The target was the HemN C-terminal domain-containing protein from Crenobacter.

Target sequence: MPYFVDTLIAGQQRPDEATRLRRQKFTLALLEALDECAVHGMPATLFINACTPYGLRPPDAERFLAELTGQGLIAACEGTLKITLAGQHQRAQLAAHLS

Starting minibinder sequence: MLKKIKKMLQKTKKKLKKSVKKILASQAKLIKSQIEDLEIALKENPEDSDKLEKIDKDLSDTENALILNIKLHKVFHGN

Backbone model:
């Protein structure tokens, strides 16, 4: 069940703290991976395929990427994901908050 | 009664973690093979830049997938 995704895509009015924490950790994981992949970027299909074993189906993974893109935290160009300056700021804040 | 349901949920959790570990091991093995391919290409065809760029790109994609899977595994492993 992609419960995690429903929390991220404004489908949940009152998610519990554990769900919010898991969402924050998931966001941090992607932003950290993109920061480490800066030279080539990361194909969006790589992220989508990596999510499948954790129960995040491709349409839900695509919505998550679109949400982060809409927040200006990542950018997509020709199917390649890169972290933005705002995304790096959010990464640092999440890392400090979750440490 | 509730013990049976709890046991089923725990088996499902365990199965997912095993699947991810298998994926990580497979990616690590592929990275070793791609590094060997690059070393061979540098020795035998150092001027074939198209081949070297393709191997480098494939290696980068596999490394990025491994990095991402390690980070996702930490998220679902209770970090």
């Amino acid at each position: 069940m992609p419960y995690f995704v429903d929390t991220l895509i404004a489908g949940q009015q009152r998610p519990d703290e554990a769900t919010r924490l898991r969402r924050q950790k998931f966001t941090l994981a992607l932003l950290e991976a993109l920061d480490e992949c800066a030279v080539h970027g990361m194909p969006a299909t790589l992220f989508i395929n990596a999510c499948t074993p954790y129960g995040l189906r491709p349409p839900d993974a695509e919505r998550f990427l679109a949400e982060l893109t809409g927040q200006g935290l990542i950018a997509a160009c020709e199917g390649t994901l890169k972290i933005t300056l705002a995304g790096q700021h959010q990464r640092a804040q999440l890392a400090a908050h979750l440490s | 009664m509730l013990k049976k349901i709890k046991k089923m949920l725990q088996k499902t959790k365990k199965k997912l973690k095993k699947s991810v570990k298998k994926i990580l091991a497979s990616q690590a093995k592929l990275i070793k093979s791609q590094i060997e391919d690059l070393e061979i290409a540098l020795k035998e065809n150092p001027e074939d830049s198209d081949k070297l760029e393709k191997i480098d790109k494939d290696l980068s994609d596999t490394e990025n997938a491994l990095i991402l899977n390690i980070k996702l595994h930490k998220v679902f492993h209770g970090n």

Every structure and binding outcome here was predicted by computer, and none was measured in a laboratory.

## Trial 1: Positions 69 and 79

Our first baseline, the starting binder, received N to Q at positions 69 and 79. In helix 3, N69 hydrogen-bonded through its backbone to the target's Y54, while N79 had no steady contact.

The bottom line: predicted binding was essentially unaffected, and the baseline stayed. Q69 lost that bond but rested against target A50, perhaps an even trade. Q79 found no partner.

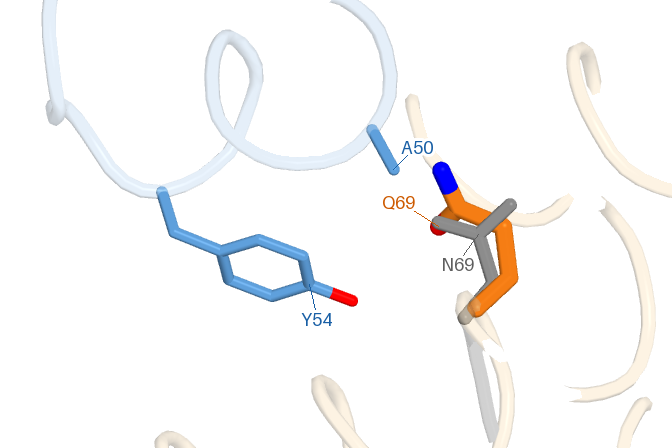
N to Q at position 69, with the old side chain gray, the new one orange, and target residues A50 and Y54 blue. Here and below, any dashes link polar atoms that lie close in one sampled model; the text goes by what most predictions agree on, which may be fewer bonds.

## Trial 2: Position 76

Next came F to W at position 76, where the binder's ring lay against target Y54.

When this substitution was modeled, the complex was destabilized, so F76 stayed. The variant could not be placed reliably, but the larger ring may have been hard to accommodate.

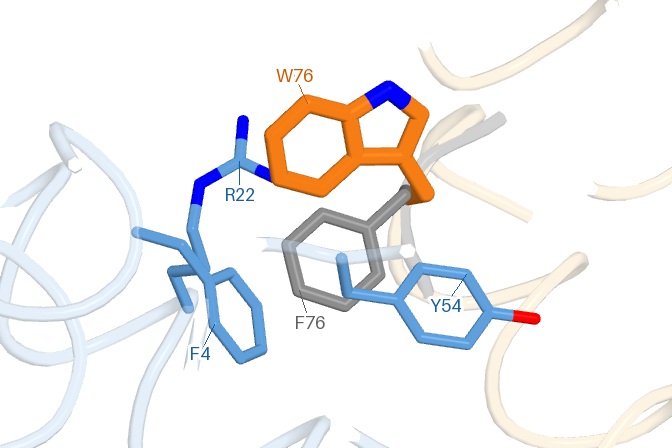
F to W at position 76, with target F4, R22 and Y54.

## Trial 3: Positions 67 and 72

This trial paired I to M at position 67 with L to T at position 72. The binder's I67 touched target A33, and its L72 nestled among target F26, A50, C51 and Y54.

With both in place, the binder underperformed the baseline in the prediction, and neither was kept. No dependable pose emerged. Small, polar threonine plausibly suited that hydrophobic pocket poorly, though we can't separate the two effects.

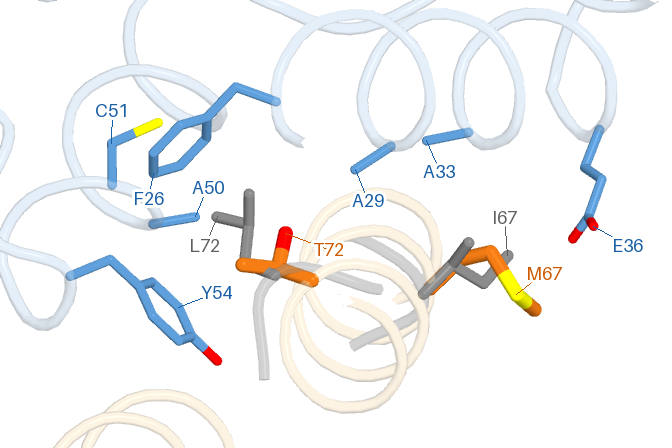
I to M at position 67 and L to T at position 72, with target residues including F26, A33 and Y54.

## Trial 4: Position 72

Here the same pocket-filling binder residue changed alone: L to K at position 72.

The modeling suggested that this loosened binding greatly, and leucine remained. The new contacts were uncertain, but burying a charge among nonpolar groups was probably costly.

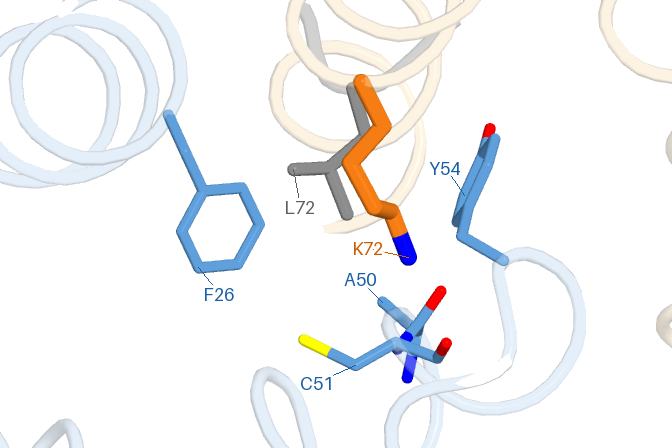
L to K at position 72, laid onto the earlier design's pose, with target F26, A50, C51 and Y54.

## Trial 5: Positions 20 and 30

Now consider V to I at position 20 with L to K at position 30. The binder's V20, in a loop, touched target Y54; its L30, in helix 2, had no regular partner.

If the binder took on both, the prediction said, its engagement would be preserved. The baseline stood. I20 only grazed Y54, K30 stayed clear, and binder L68 picked up target L46, shifts that apparently mattered little.

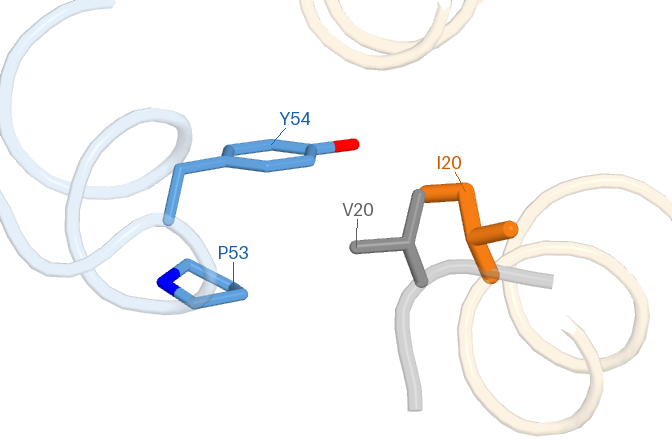
V to I at position 20, with target P53 and Y54.

## Trial 6: Positions 20 and 56

V to M at position 20 came with D to L at position 56. Binder V20 leaned on target Y54, while binder D56 just brushed target H40.

For this variant, expected binding was on par with the baseline, which was retained. Neither new residue held a contact, and binder I23 left target P53. Those loop contacts seemed dispensable.

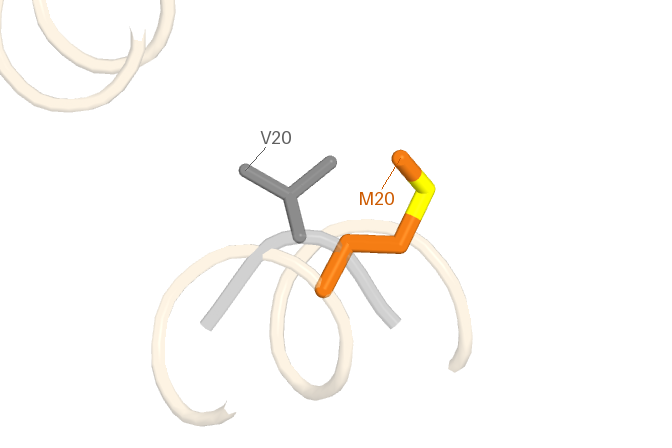
V to M at position 20, with the old binder laid onto the new pose and no target residue near enough to draw.

## Trial 7: Position 27

In the binder's helix 2, the substitution was Q to E at position 27. The glutamine had no lasting contact with the target.

The bottom line was greatly improved predicted binding, and this became the baseline. E27 lightly touched target P53, and binder L24 settled against target Y54. Meanwhile, the binder's V20, I23 and S60 stopped packing against target Y54, P53 and H40, respectively. The binder may have reseated itself, but these contacts don't explain so large a gain.

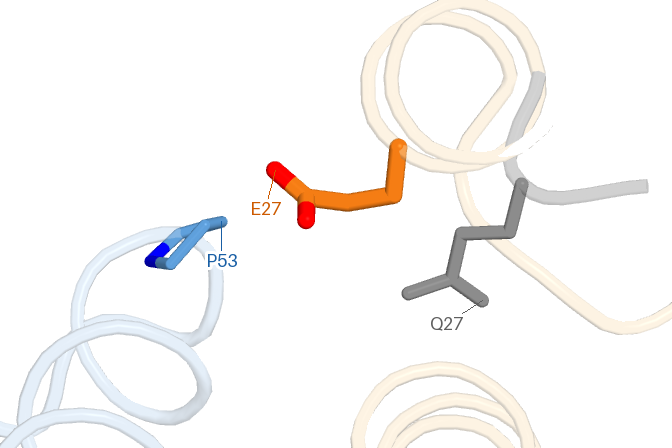
Q to E at position 27, with target P53 and the old binder laid onto the new pose.

## Trial 8: Position 60

With E27 carried forward, the binder received S to G at position 60. The serine now only skimmed target A38 and H40.

When glycine was modeled there, the complex was about as stable, and the baseline held. G60 made no steady contact, suggesting that the serine had contributed little.

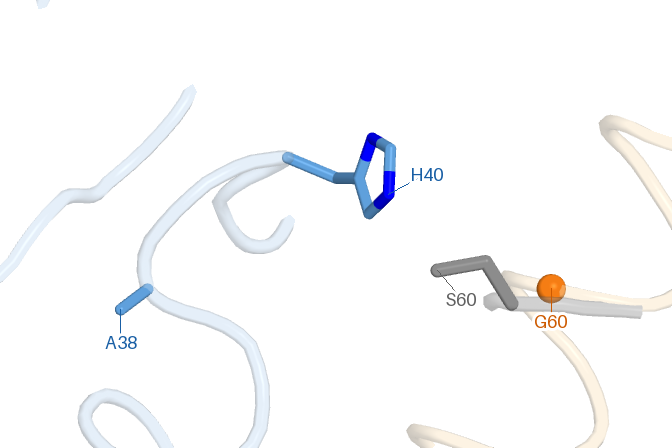
S to G at position 60, with target A38 and H40.

## Trial 9: Position 69

N to L at position 69 replaced the binder asparagine whose backbone bonded to target Y54.

With leucine in place, predicted binding fell below the baseline's, so N69 stayed. Like glutamine earlier, L69 exchanged the bond for contact with target A50, but here binder L72 also lost target C51. That disturbance, or the loss of a polar amide, might account for the difference, though the baselines also differed.

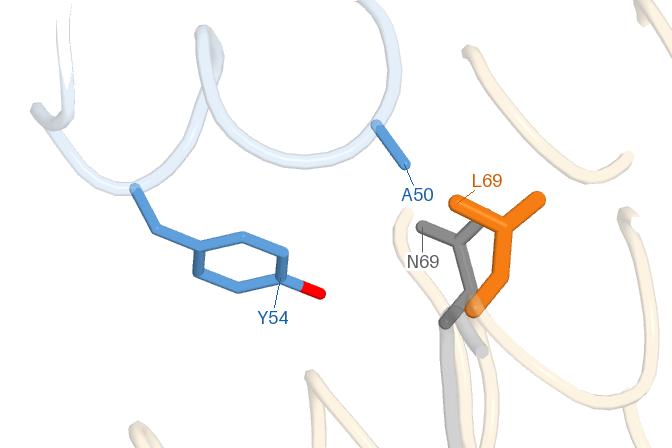
N to L at position 69, with target A50 and Y54.

## Trial 10: Position 72

What about L to Y at position 72? The binder's leucine still sat among target F26, A50, C51 and Y54.

The model pointed to much looser binding, and tyrosine was discarded. Without a trustworthy pose, we can only infer that its ring was too bulky or its hydroxyl unwelcome.

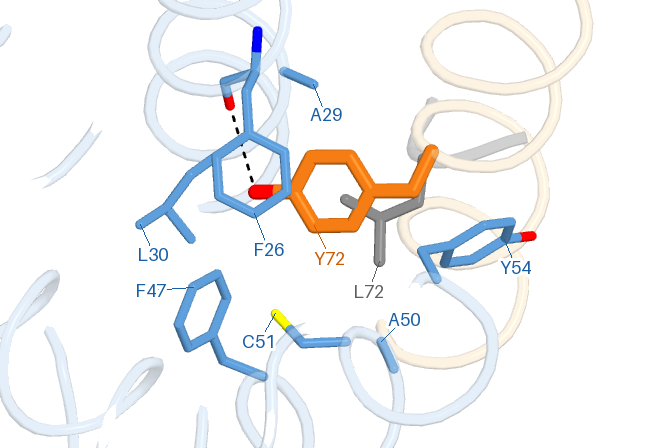
L to Y at position 72, with target residues including F26, A50, C51 and Y54.

## Trial 11: Position 15

Over in the binder's helix 1 came K to F at position 15. The lysine had only a glancing contact with target E36.

If the binder adopted phenylalanine, its engagement was predicted to hold steady, so the baseline remained. F15 had no stable partner, and the lost charge apparently mattered little.

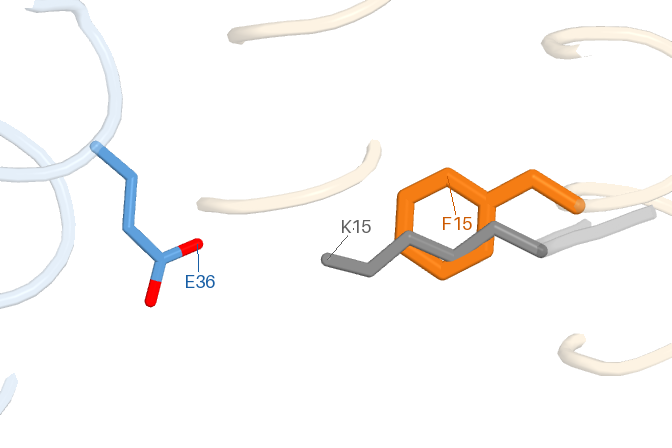
K to F at position 15, with target E36.

## Trial 12: Position 15

K to R at position 15 exchanged that same binder lysine, near target E36, for another positive residue.

For the arginine variant, expected binding matched the baseline's, and lysine stayed. R15 formed no steady salt bridge. Both substitutions suggested that this position was peripheral.

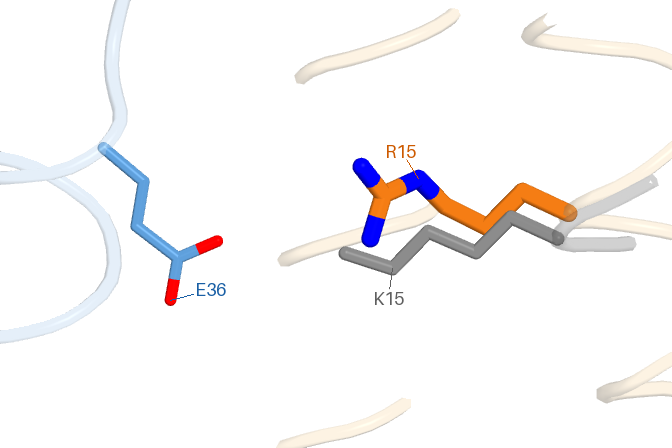
K to R at position 15, with target E36.

## Trial 13: Position 72

L to W at position 72 put the largest side chain where the binder's leucine met target F26, A50, C51 and Y54.

The bottom line on tryptophan: far poorer predicted binding, and it was dropped. Its placement was unresolved, but hydrophobic character alone seemed insufficient. Size and shape probably counted too.

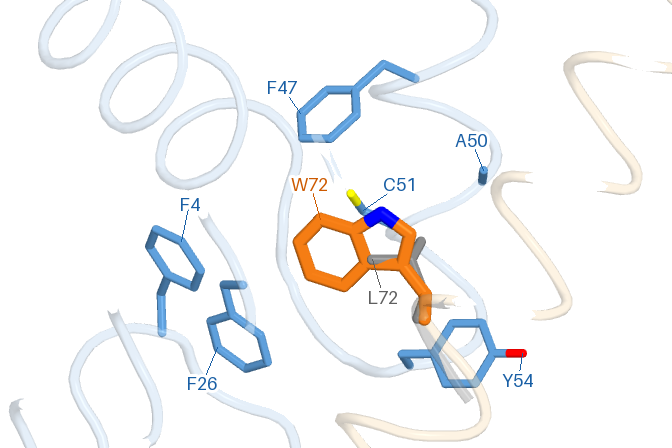
L to W at position 72, with target residues including F26, F47, C51 and Y54.

## Trial 14: Positions 64 and 73

This trial combined N to F at position 64 with H to I at position 73. Binder N64 touched target C37 and hydrogen-bonded to the backbone of target G41; binder H73 rested on target Y54.

When the pair was modeled, the complex was strongly destabilized, and both were rejected. F64 contacted target C37, G41 and M42 without the hydrogen bond, while I73 kept Y54. Binder L24 lost Y54, and binder I67 lost target E36. The helix may have shifted, though neither substitution was tested alone.

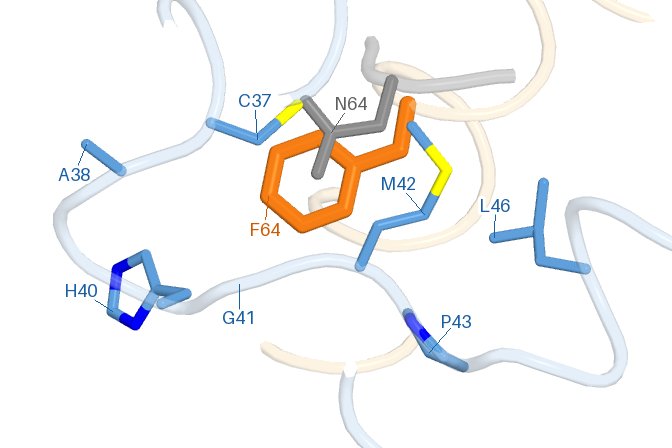
N to F at position 64, with target residues including C37, G41 and M42.

## Trial 15: Position 76

Then came F to H at position 76. In this baseline, the binder's phenylalanine lay against target F26 and Y54.

With histidine in place, the binder fell far short of the baseline in the prediction, so F76 remained. No pose was convincing. Since smaller, more polar histidine and larger tryptophan both fared worse, this aromatic patch seemed to prefer phenylalanine's size and nonpolar face.

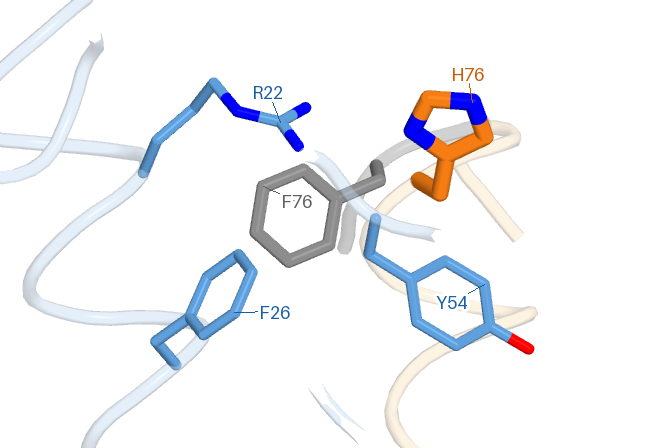
F to H at position 76, with target R22, F26 and Y54.

## Trial 16: Positions 65 and 73

A to W at position 65 was paired with H to F at position 73. The binder's A65 touched target L46, and its H73 touched target Y54.

The modeled complex suggested much looser binding, and neither was carried forward. W65 still met L46, but F73 scarcely reached Y54, and binder L24 lost it. The binder's S60 and N64 gained packing with target H40 and L46, respectively, and its N69 gained a hydrogen bond to Y54. Added bulk perhaps shifted the helix at a cost those contacts couldn't repay.

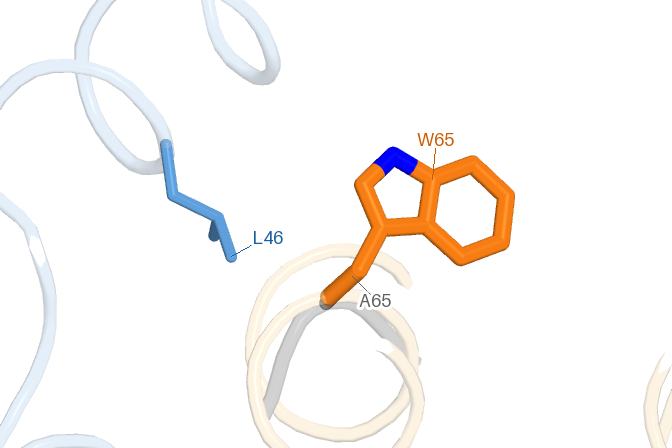
A to W at position 65, with target L46.

## Trial 17: Positions 19 and 65

Here the substitutions were S to N at position 19 and A to S at position 65. Binder S19, in helix 1, had no consistent contact, while binder A65 sat against target L46.

If the binder took on both, its engagement was predicted to be enhanced, and this became the baseline. N19 found no partner, S65 only brushed L46, and binder N69 gained a hydrogen bond to target Y54. That bond may have helped, but it also appeared in trial 16, and neither substitution can take the credit alone.

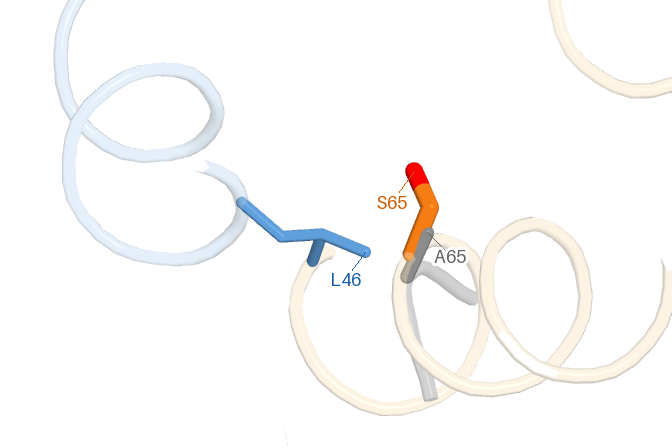
A to S at position 65, with target L46.

## Trial 18: Position 63

On that baseline came E to F at position 63, a site in the binder's helix 3 with no steady target contact.

For this variant, expected binding was far weaker than the baseline's, so E63 stayed. F63 reached target C37 and A38, and binder M8 met target V39. However, binder L24 lost target P53 and Y54, and binder N64 lost C37. The new contacts may have drawn the binder out of a better arrangement.

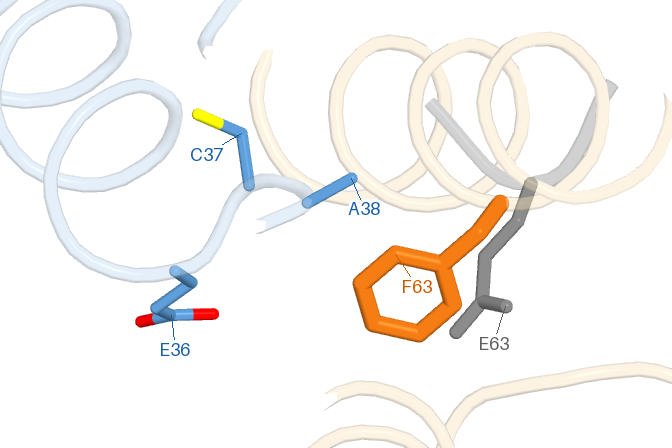
E to F at position 63, with target E36, C37 and A38.

## What the predictions favored

The best design came from trial 17 and was predicted to bind far better than the start. It carried Q to E at position 27, S to N at position 19 and A to S at position 65.

Final sequence: MLKKIKKMLQKTKKKLKKNVKKILASEAKLIKSQIEDLEIALKENPEDSDKLEKIDKDLSDTENSLILNIKLHKVFHGN

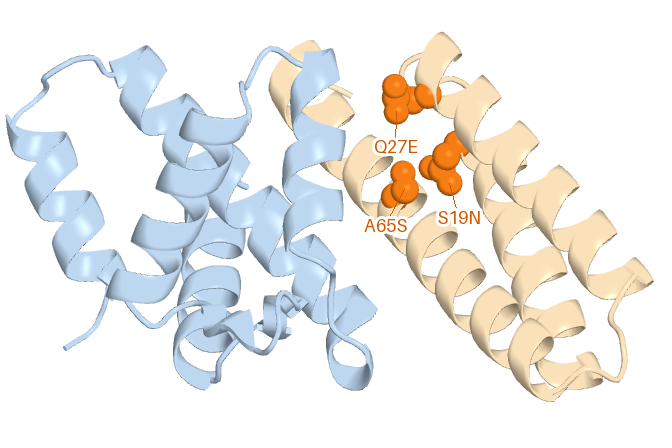
The final complex, with the target pale blue, the binder pale orange, and side chains that differ from the start as orange spheres.

So what did this target want? In the confidently modeled final interface, the binder's helix 3 did most of the work. The predictions favored leucine at position 72, among target F26, A50, C51 and Y54, and phenylalanine at 76, against target R22, F26 and Y54. The binder's I67, L68 and V75 extended that nonpolar face, and its K71 formed salt bridges with target E32 and E36, although none of these was tested alone.

Alongside that face, the predictions favored polar amides at binder positions 64 and 69 and a small residue at 65, with the evidence for 64 and 65 coming only from paired substitutions. They strongly favored glutamate at 27, beside target P53, with binder L24 against target P53 and Y54.

They argued against a positive charge or an aromatic ring at binder position 72, and against a larger or more polar ring at 76. Aromatics at 63 through 65 also looked best avoided: every variant carrying one gained some contacts, yet lost L24's hold on target Y54 and was predicted to bind far more weakly.